Target, a MAM domain-containing protein from Arthrobacter: MASTTAHTGTGSALLGLASGTEPLGDSSLSQTITIPATGTTTLSFWYQPHSQEDPCTGNACPYDWMEAQVRTTTGTTLGSLFKLCNNNGTWTQLTADLTAYKGQTITLWYNVHLDGSSPADDTWMYLDDITLTNR

Starting design, a 71-residue minibinder: QHYTEAEILARAEARFRELLGPRAADDPEVKRQFLGAYRVAARSAQASDLPLKIEARDPDYGGEYPLLTNQ

Computed backbone of the complex, before any changes:
């Protein structure tokens, strides 16, 4: 039942829309976490970006895009981990040191934004192997 | 306590029915996305040594819904 595409194991999370009519909105997974006051907190995750068309305009993503952010628990962006609209179709690892947020409760937000304007430009992302550790 | 993949799927299906059942009963894509997100979230919670809450949102249904916490 899960996506048959996986970095490891039997499935990954599918964000966005791989087929059919593109809706307007965000398809997201989020993790809310209180960062310990001591130690080094490291985030690691793998993502595989896809688009049926190249929706980029130069360096801009004016239509659909894929992204990950650190946010406050009320949804205000604190930092961007990545944002892209191009289609490389390969598993990419991102690691981030979150120790600067020590003692704070933050939300990690993984998202595909769908603008709903064209049926031929579906955008989707697989997300897998998310690990938060503190050492 | 670690769950098997079968136990994770069973919990994910129960949670899907609780949160989204009537609204999403006719959309297999929404169910597939929910179950996939739940599995990734469950593995993340088991692999992580921090208390975390994991949620997913589908644009067709708008809201956020909790998938798993390890607290």
């Amino acid at each position: 039942m899960a996506s048959t595409t996986a970095h490891t194991g039997t499935g990954s999370a599918l964000l966005g829309l791989a087929s059919g009519t593109e809706p307007l909105g965000d398809s997201s997974l989020s993790q809310t976490i209180t960062i310990p006051a001591t130690g080094t907190t490291t985030l690691s995750f793998w993502y595989q970006p896809h688009s049926q068309e190249d929706p980029c305009t130069g360096n801009a993503c004016p239509y659909d895009w894929m992204e990950a952010q650190v946010r406050t628990t009320t949804g205000t962006t604190l930092g961007s981990l990545f944002k892209l609209c191009n289609n490389n179709g390969t598993w990419t690892q991102l690691t981030a040191d979150l120790t600067a947020y020590k003692g704070q409760t933050i939300t990690l937000w993984y998202n595909v934004h769908l603008d709903g304007s064209s049926p031929a430009d579906d955008t989707w992302m697989y997300l897998d192997d998310i690990t938060l550790t503190n050492r | 306590q670690h769950y098997t993949e079968a136990e994770i799927l069973a919990r994910a299906e129960a949670r899907f029915r609780e949160l989204l059942g009537p609204r999403a009963a006719d959309d297999p894509e929404v169910k597939r996305q929910f179950l996939g997100a739940y599995r990734v979230a469950a593995r993340s919670a088991q692999a992580s040594d921090l208390p975390l809450k994991i949620e997913a949102r589908d644009p067709d249904y708008g809201g956020e819904y909790p998938l798993l916490t390890n607290q």

The site is mostly strands, with adjoining loops. The binder's second helix lies across target residues T10 to G16 and D128 to L132, while its first strand pairs with the target strand from S28 to T32. All structures and outcomes here come from a computer model, and real binding may differ.

## Mutant 1: S48V

Would S48V hurt the binder's grip on the target?

Result: Yes, it is predicted to weaken binding. S48, in the second helix, rests against target L132 and hydrogen bonds to its backbone. With valine, the model cannot place the binder reliably, perhaps because the hydroxyl is gone.

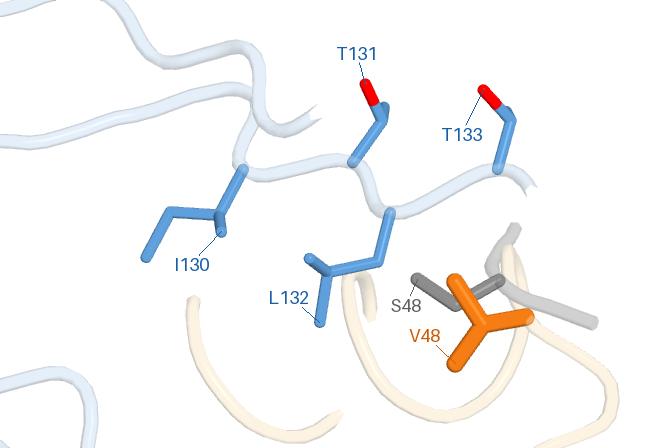
S48V near target I130 to T133, with the old side chain gray, the new one orange and the target's residues blue. Only one of the repeated predictions is pictured each time, with dashes for its possible hydrogen bonds; the description keeps to bonds found in a majority of the models.

## Mutant 2: A56Y

Does A56Y raise binding?

Result: It doesn't; predicted binding is flat. A56, in the binder's strand, only grazes target S28 and L29. Tyrosine reaches target L15 without evident benefit, so alanine stays.

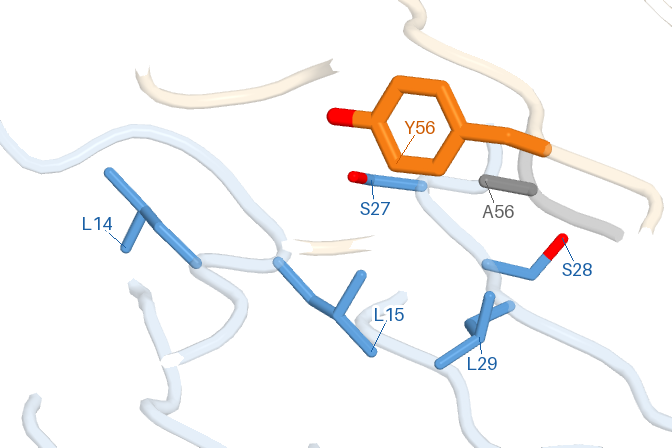
A56Y near target L15, S28 and L29.

## Mutant 3: S44Y

What is the net effect of S44Y on binding?

Result: A predicted net loss. S44, in the second helix, hydrogen bonds to target Q31 and the backbone of I130, and nestles against I130. Tyrosine leaves the docking uncertain, probably because its ring is too large for this spot.

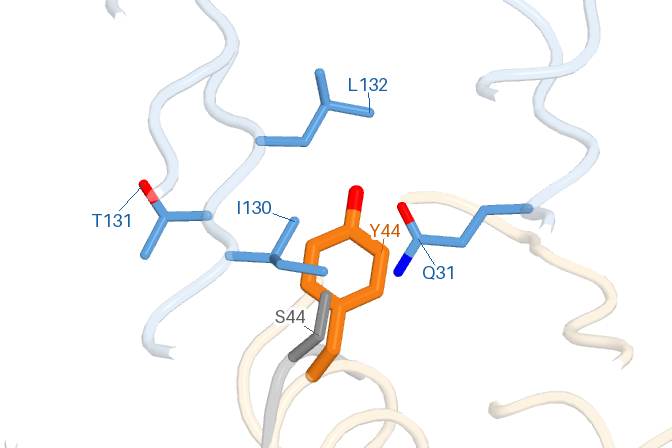
S44Y near target Q31 and I130 to L132.

## Mutant 4: E5K

Does E5K leave binding better or worse than in the parent sequence?

Result: Worse, by prediction. E5, in the first helix, merely brushes target T10, yet reversing its charge leaves no dependable binding arrangement. So faint a contact does not explain the loss.

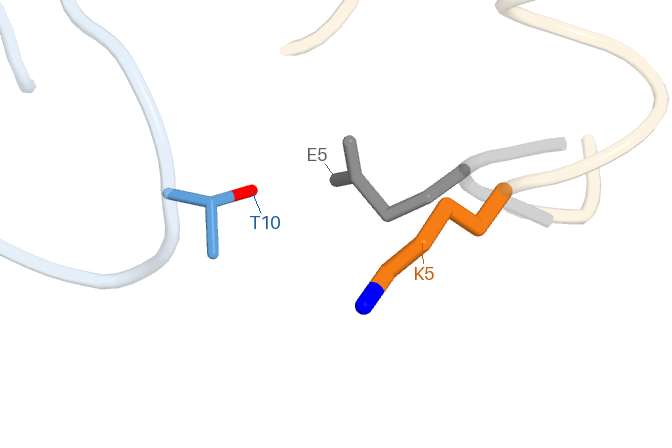
E5K near target T10.

## Mutant 5: S44L

Would S44L loosen the binder's hold?

Result: Yes, weaker binding is expected, and the binder's placement becomes uncertain. Leucine cannot make serine's hydrogen bonds to target Q31 and I130. Together with the tyrosine mutant, this suggests a need for a small polar side chain.

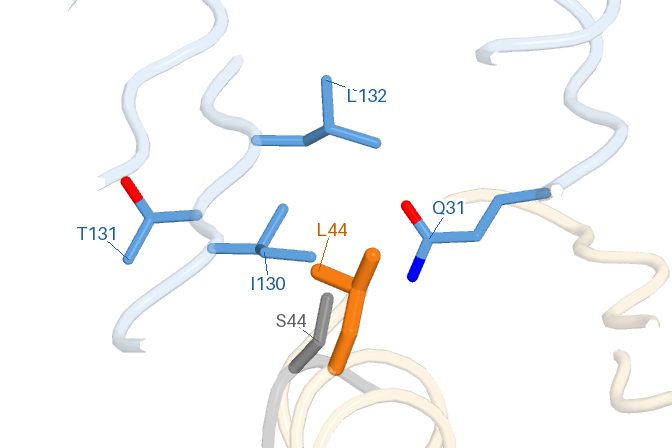
S44L near target Q31 and I130 to L132.

## Mutant 6: R43Q

Does R43Q strengthen binding?

Result: It doesn't; modelled binding is level. R43, in the second helix, forms a salt bridge with target D128 and a hydrogen bond to the G11 backbone. Glutamine trades these for a hydrogen bond to target D129, while binder L50 gains contact with target N134. This salt bridge seems dispensable, though the change is not kept.

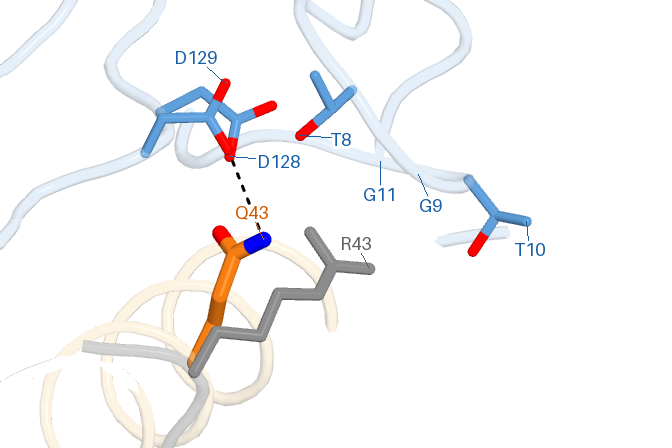
R43Q near target G11, D128 and D129.

## Mutant 7: A56I

What does A56I do to binding overall?

Result: No net effect is predicted. Like alanine, isoleucine only skims target S28 and L29. Binder Q33 loses its hydrogen bond to the target L14 backbone, and binder I54 loses contact with target Q31. Extra bulk at 56 seems tolerated but unrewarded, and alanine remains.

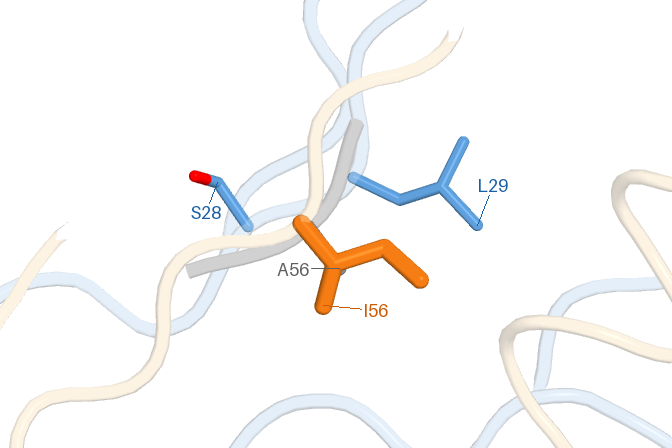
A56I near target S28 and L29.

## Mutant 8: R43L

Is binding better or worse with R43L?

Result: Better, the model predicts, and R43L joins the parent sequence. Leucine gives up arginine's bonds to target G11 and D128 and makes no lasting target contact. Binder Q33 also loses its bond to the target L14 backbone. The contacts do not explain the gain; leucine may support the helix in a way glutamine does not.

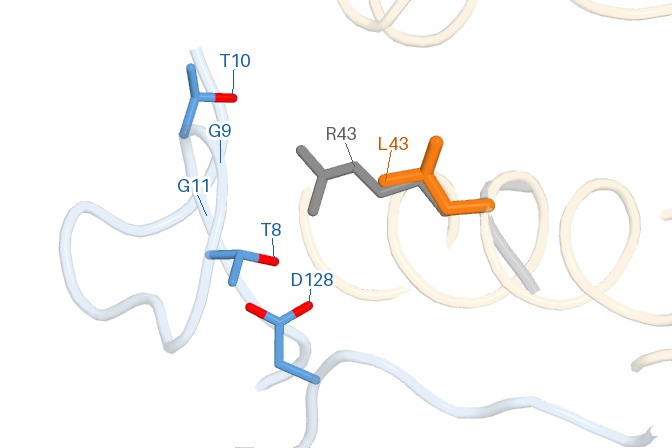
R43L near target T8 to G11 and D128.

## Mutant 9: D58F

Would D58F weaken the binder's grip?

Result: No, it is predicted to improve it greatly, and the change is carried forward. D58, in the loop after the binder's strand, has no persistent target contact, and phenylalanine only grazes target D26. Binder Q33 regains its bond to the target L14 backbone, while binder P59 loses contact with D26. Removing a negative charge near D26 may relieve repulsion, or the ring may steady the loop.

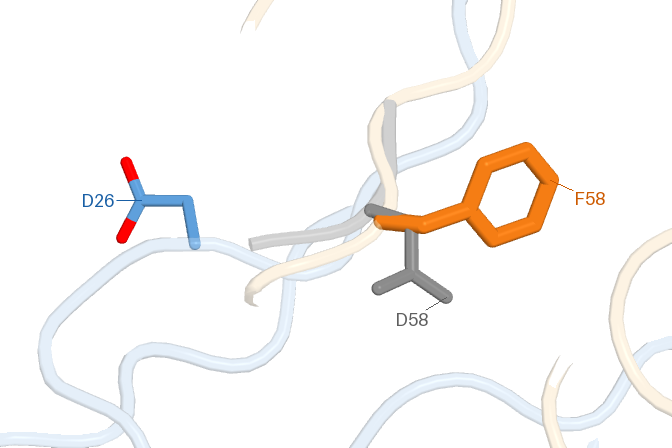
D58F near target D26.

## Mutant 10: Q33H

Does Q33H raise binding?

Result: It doesn't; it lowers predicted binding. Q33, in the second helix, hydrogen bonds to the backbone of target L14 and G16. Histidine still leans on L14 but loses those bonds, probably because its rigid ring cannot match the reach of a flexible amide.

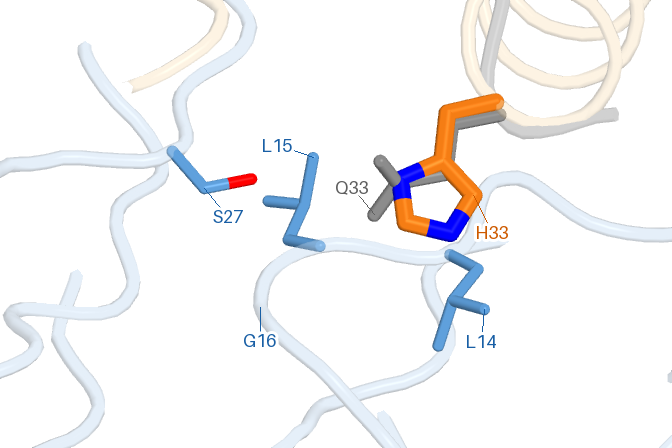
Q33H near target L14 to G16 and S27.

## Mutant 11: I54V

What is the net effect of I54V?

Result: A predicted gain in binding, so I54V enters the parent sequence. In the binder's strand, isoleucine touches target L29 and Q31, whereas valine touches only L29. Binder D49 loses a hydrogen bond to the target N134 backbone, and binder L50 loses contact with target P36. These losses do not explain the gain, but the smaller side chain may let the paired strands settle better.

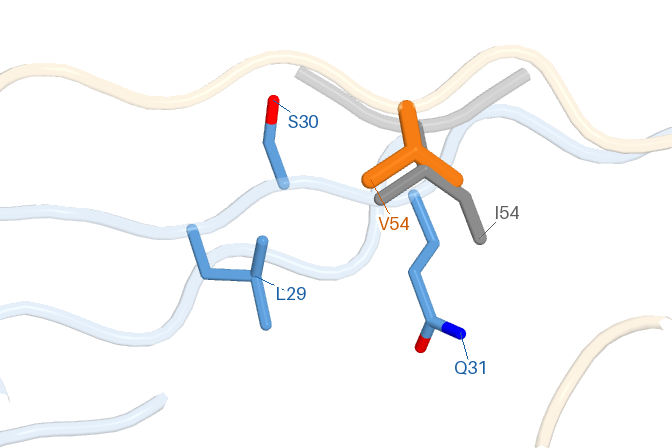
I54V near target L29 to Q31.

## Mutant 12: Y61F

Does Y61F leave binding better or worse?

Result: Worse, as modelled. Neither side chain at this loop position holds a target contact, and binder D49 actually gains contacts with target L132 to N134. The interface offers no explanation; the tyrosine hydroxyl may matter within the binder.

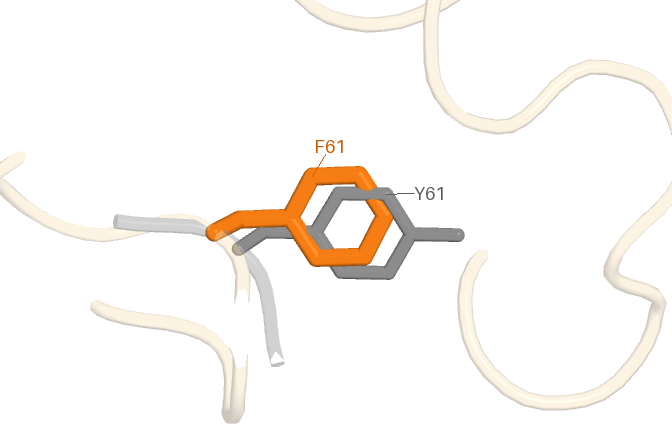
Y61F, with no target residue close enough to be drawn.

## Mutant 13: D60E

Would D60E hurt binding?

Result: Yes, a drop is predicted. Loop residue D60 sits against target P23, while glutamate only brushes P23 and L17. Binder R39 gains a hydrogen bond to the target T8 backbone and binder L50 regains target P36, without compensating. The charge is unchanged, so the shorter side chain probably fits better.

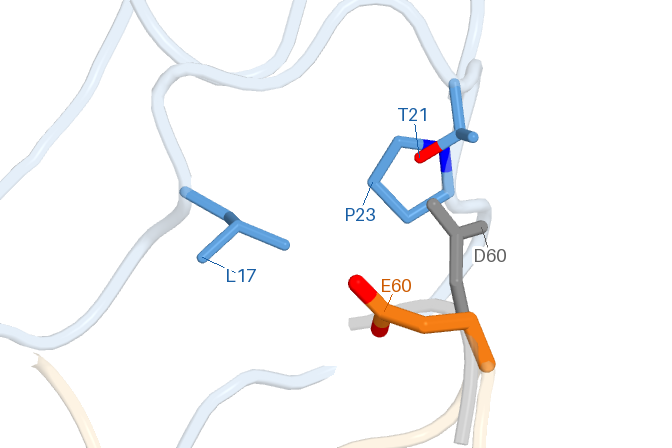
D60E near target L17, T21 and P23.

## Mutant 14: R57F

Does R57F increase binding?

Result: It doesn't; computed binding falls. In the parent sequence, strand residue R57 pairs backbone to backbone with target S28. Phenylalanine keeps that bond and lies against target D26, while binder D49 and L50 gain contacts with target L132 and P36, respectively. A nonpolar ring may be a poor neighbour for the acidic D26.

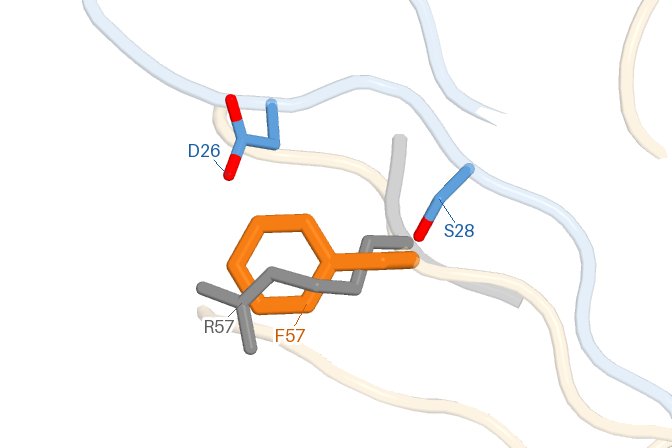
R57F near target D26 and S28.

## Mutant 15: E5L

What is the overall effect of E5L on binding?

Result: A large predicted loss, with no trustworthy placement of the binder. Glutamate's slight contact with target T10 again cannot account for it. Since lysine also fares worse, the acidic side chain may help organize the binder's own fold.

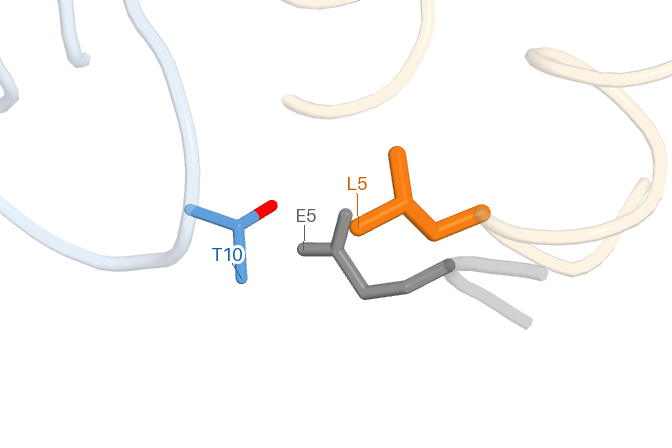
E5L near target T10, with the mutant laid onto the earlier design's pose.

## Mutant 16: R32I

Is binding better or worse with R32I?

Result: Worse, by prediction. R32, in the second helix, lies along target S3 and L14 and hydrogen bonds to the S12 backbone. Isoleucine only grazes target M1 to S3, and binder L50 shifts from target I33 to P36. Arginine's length and polar tip both appear useful.

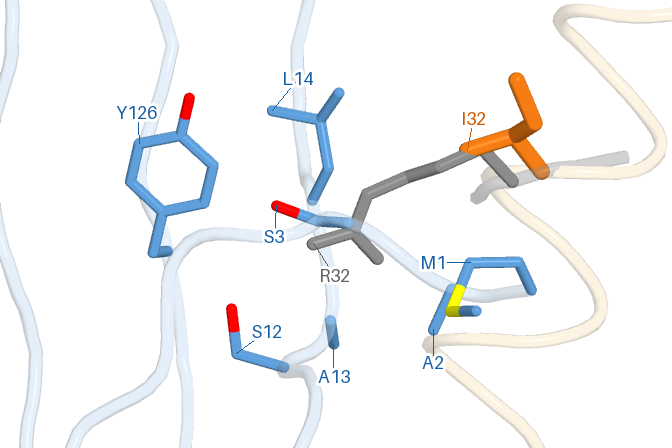
R32I near target M1 to S3 and S12 to L14.

## Mutant 17: R57Q

Would R57Q weaken the binder's hold?

Result: No, predicted binding holds steady, and the change is not kept. Glutamine preserves the backbone pairing with target S28 and adds a hydrogen bond to that residue, while binder L50 gains contact with target P36. Given the phenylalanine result, polarity seems to matter more here than charge.

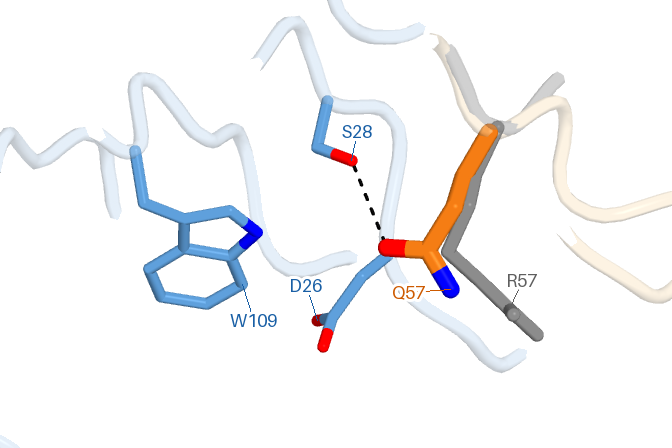
R57Q near target D26, S28 and W109.

## The final design

The best design carries R43L, I54V and D58F. It is predicted to bind far better than the start, with a confidently modelled interface.

Final sequence: QHYTEAEILARAEARFRELLGPRAADDPEVKRQFLGAYRVAALSAQASDLPLKVEARFPDYGGEYPLLTNQ

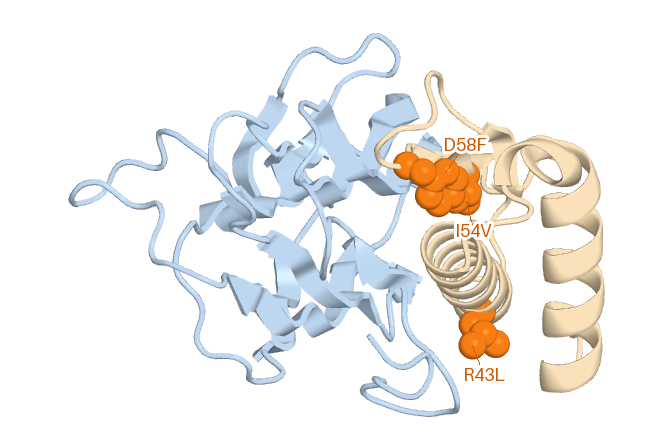
The whole final complex, with the target pale blue, the binder pale orange and the changed side chains as orange spheres.

## What the target wants

The predictions favor a helix that hydrogen bonds to exposed target backbone. Long polar side chains suit binder positions 32 and 33, reaching target S12, L14 and G16, and small serines suit 44 and 48, beside target I130 and L132. In the final model, binder R39 bridges to target D128, V40 covers target A13 and I130, and L50 and L52 meet target I33, though these positions are untested.

Binder K53, E55 and R57 pair through their backbones with target T32, S30 and S28. The predictions favor valine at 54 against target L29, a polar side chain at 57, and aspartate at 60 against target P23. Leucine at 43 and phenylalanine at 58 are favored despite little direct contact, while bulk at 56 adds nothing.

The model argues against larger side chains at 44, valine at 48, histidine at 33, isoleucine at 32, phenylalanine at 57 and glutamate at 60. It also favors keeping binder E5 and Y61, which matter more than their target contacts suggest.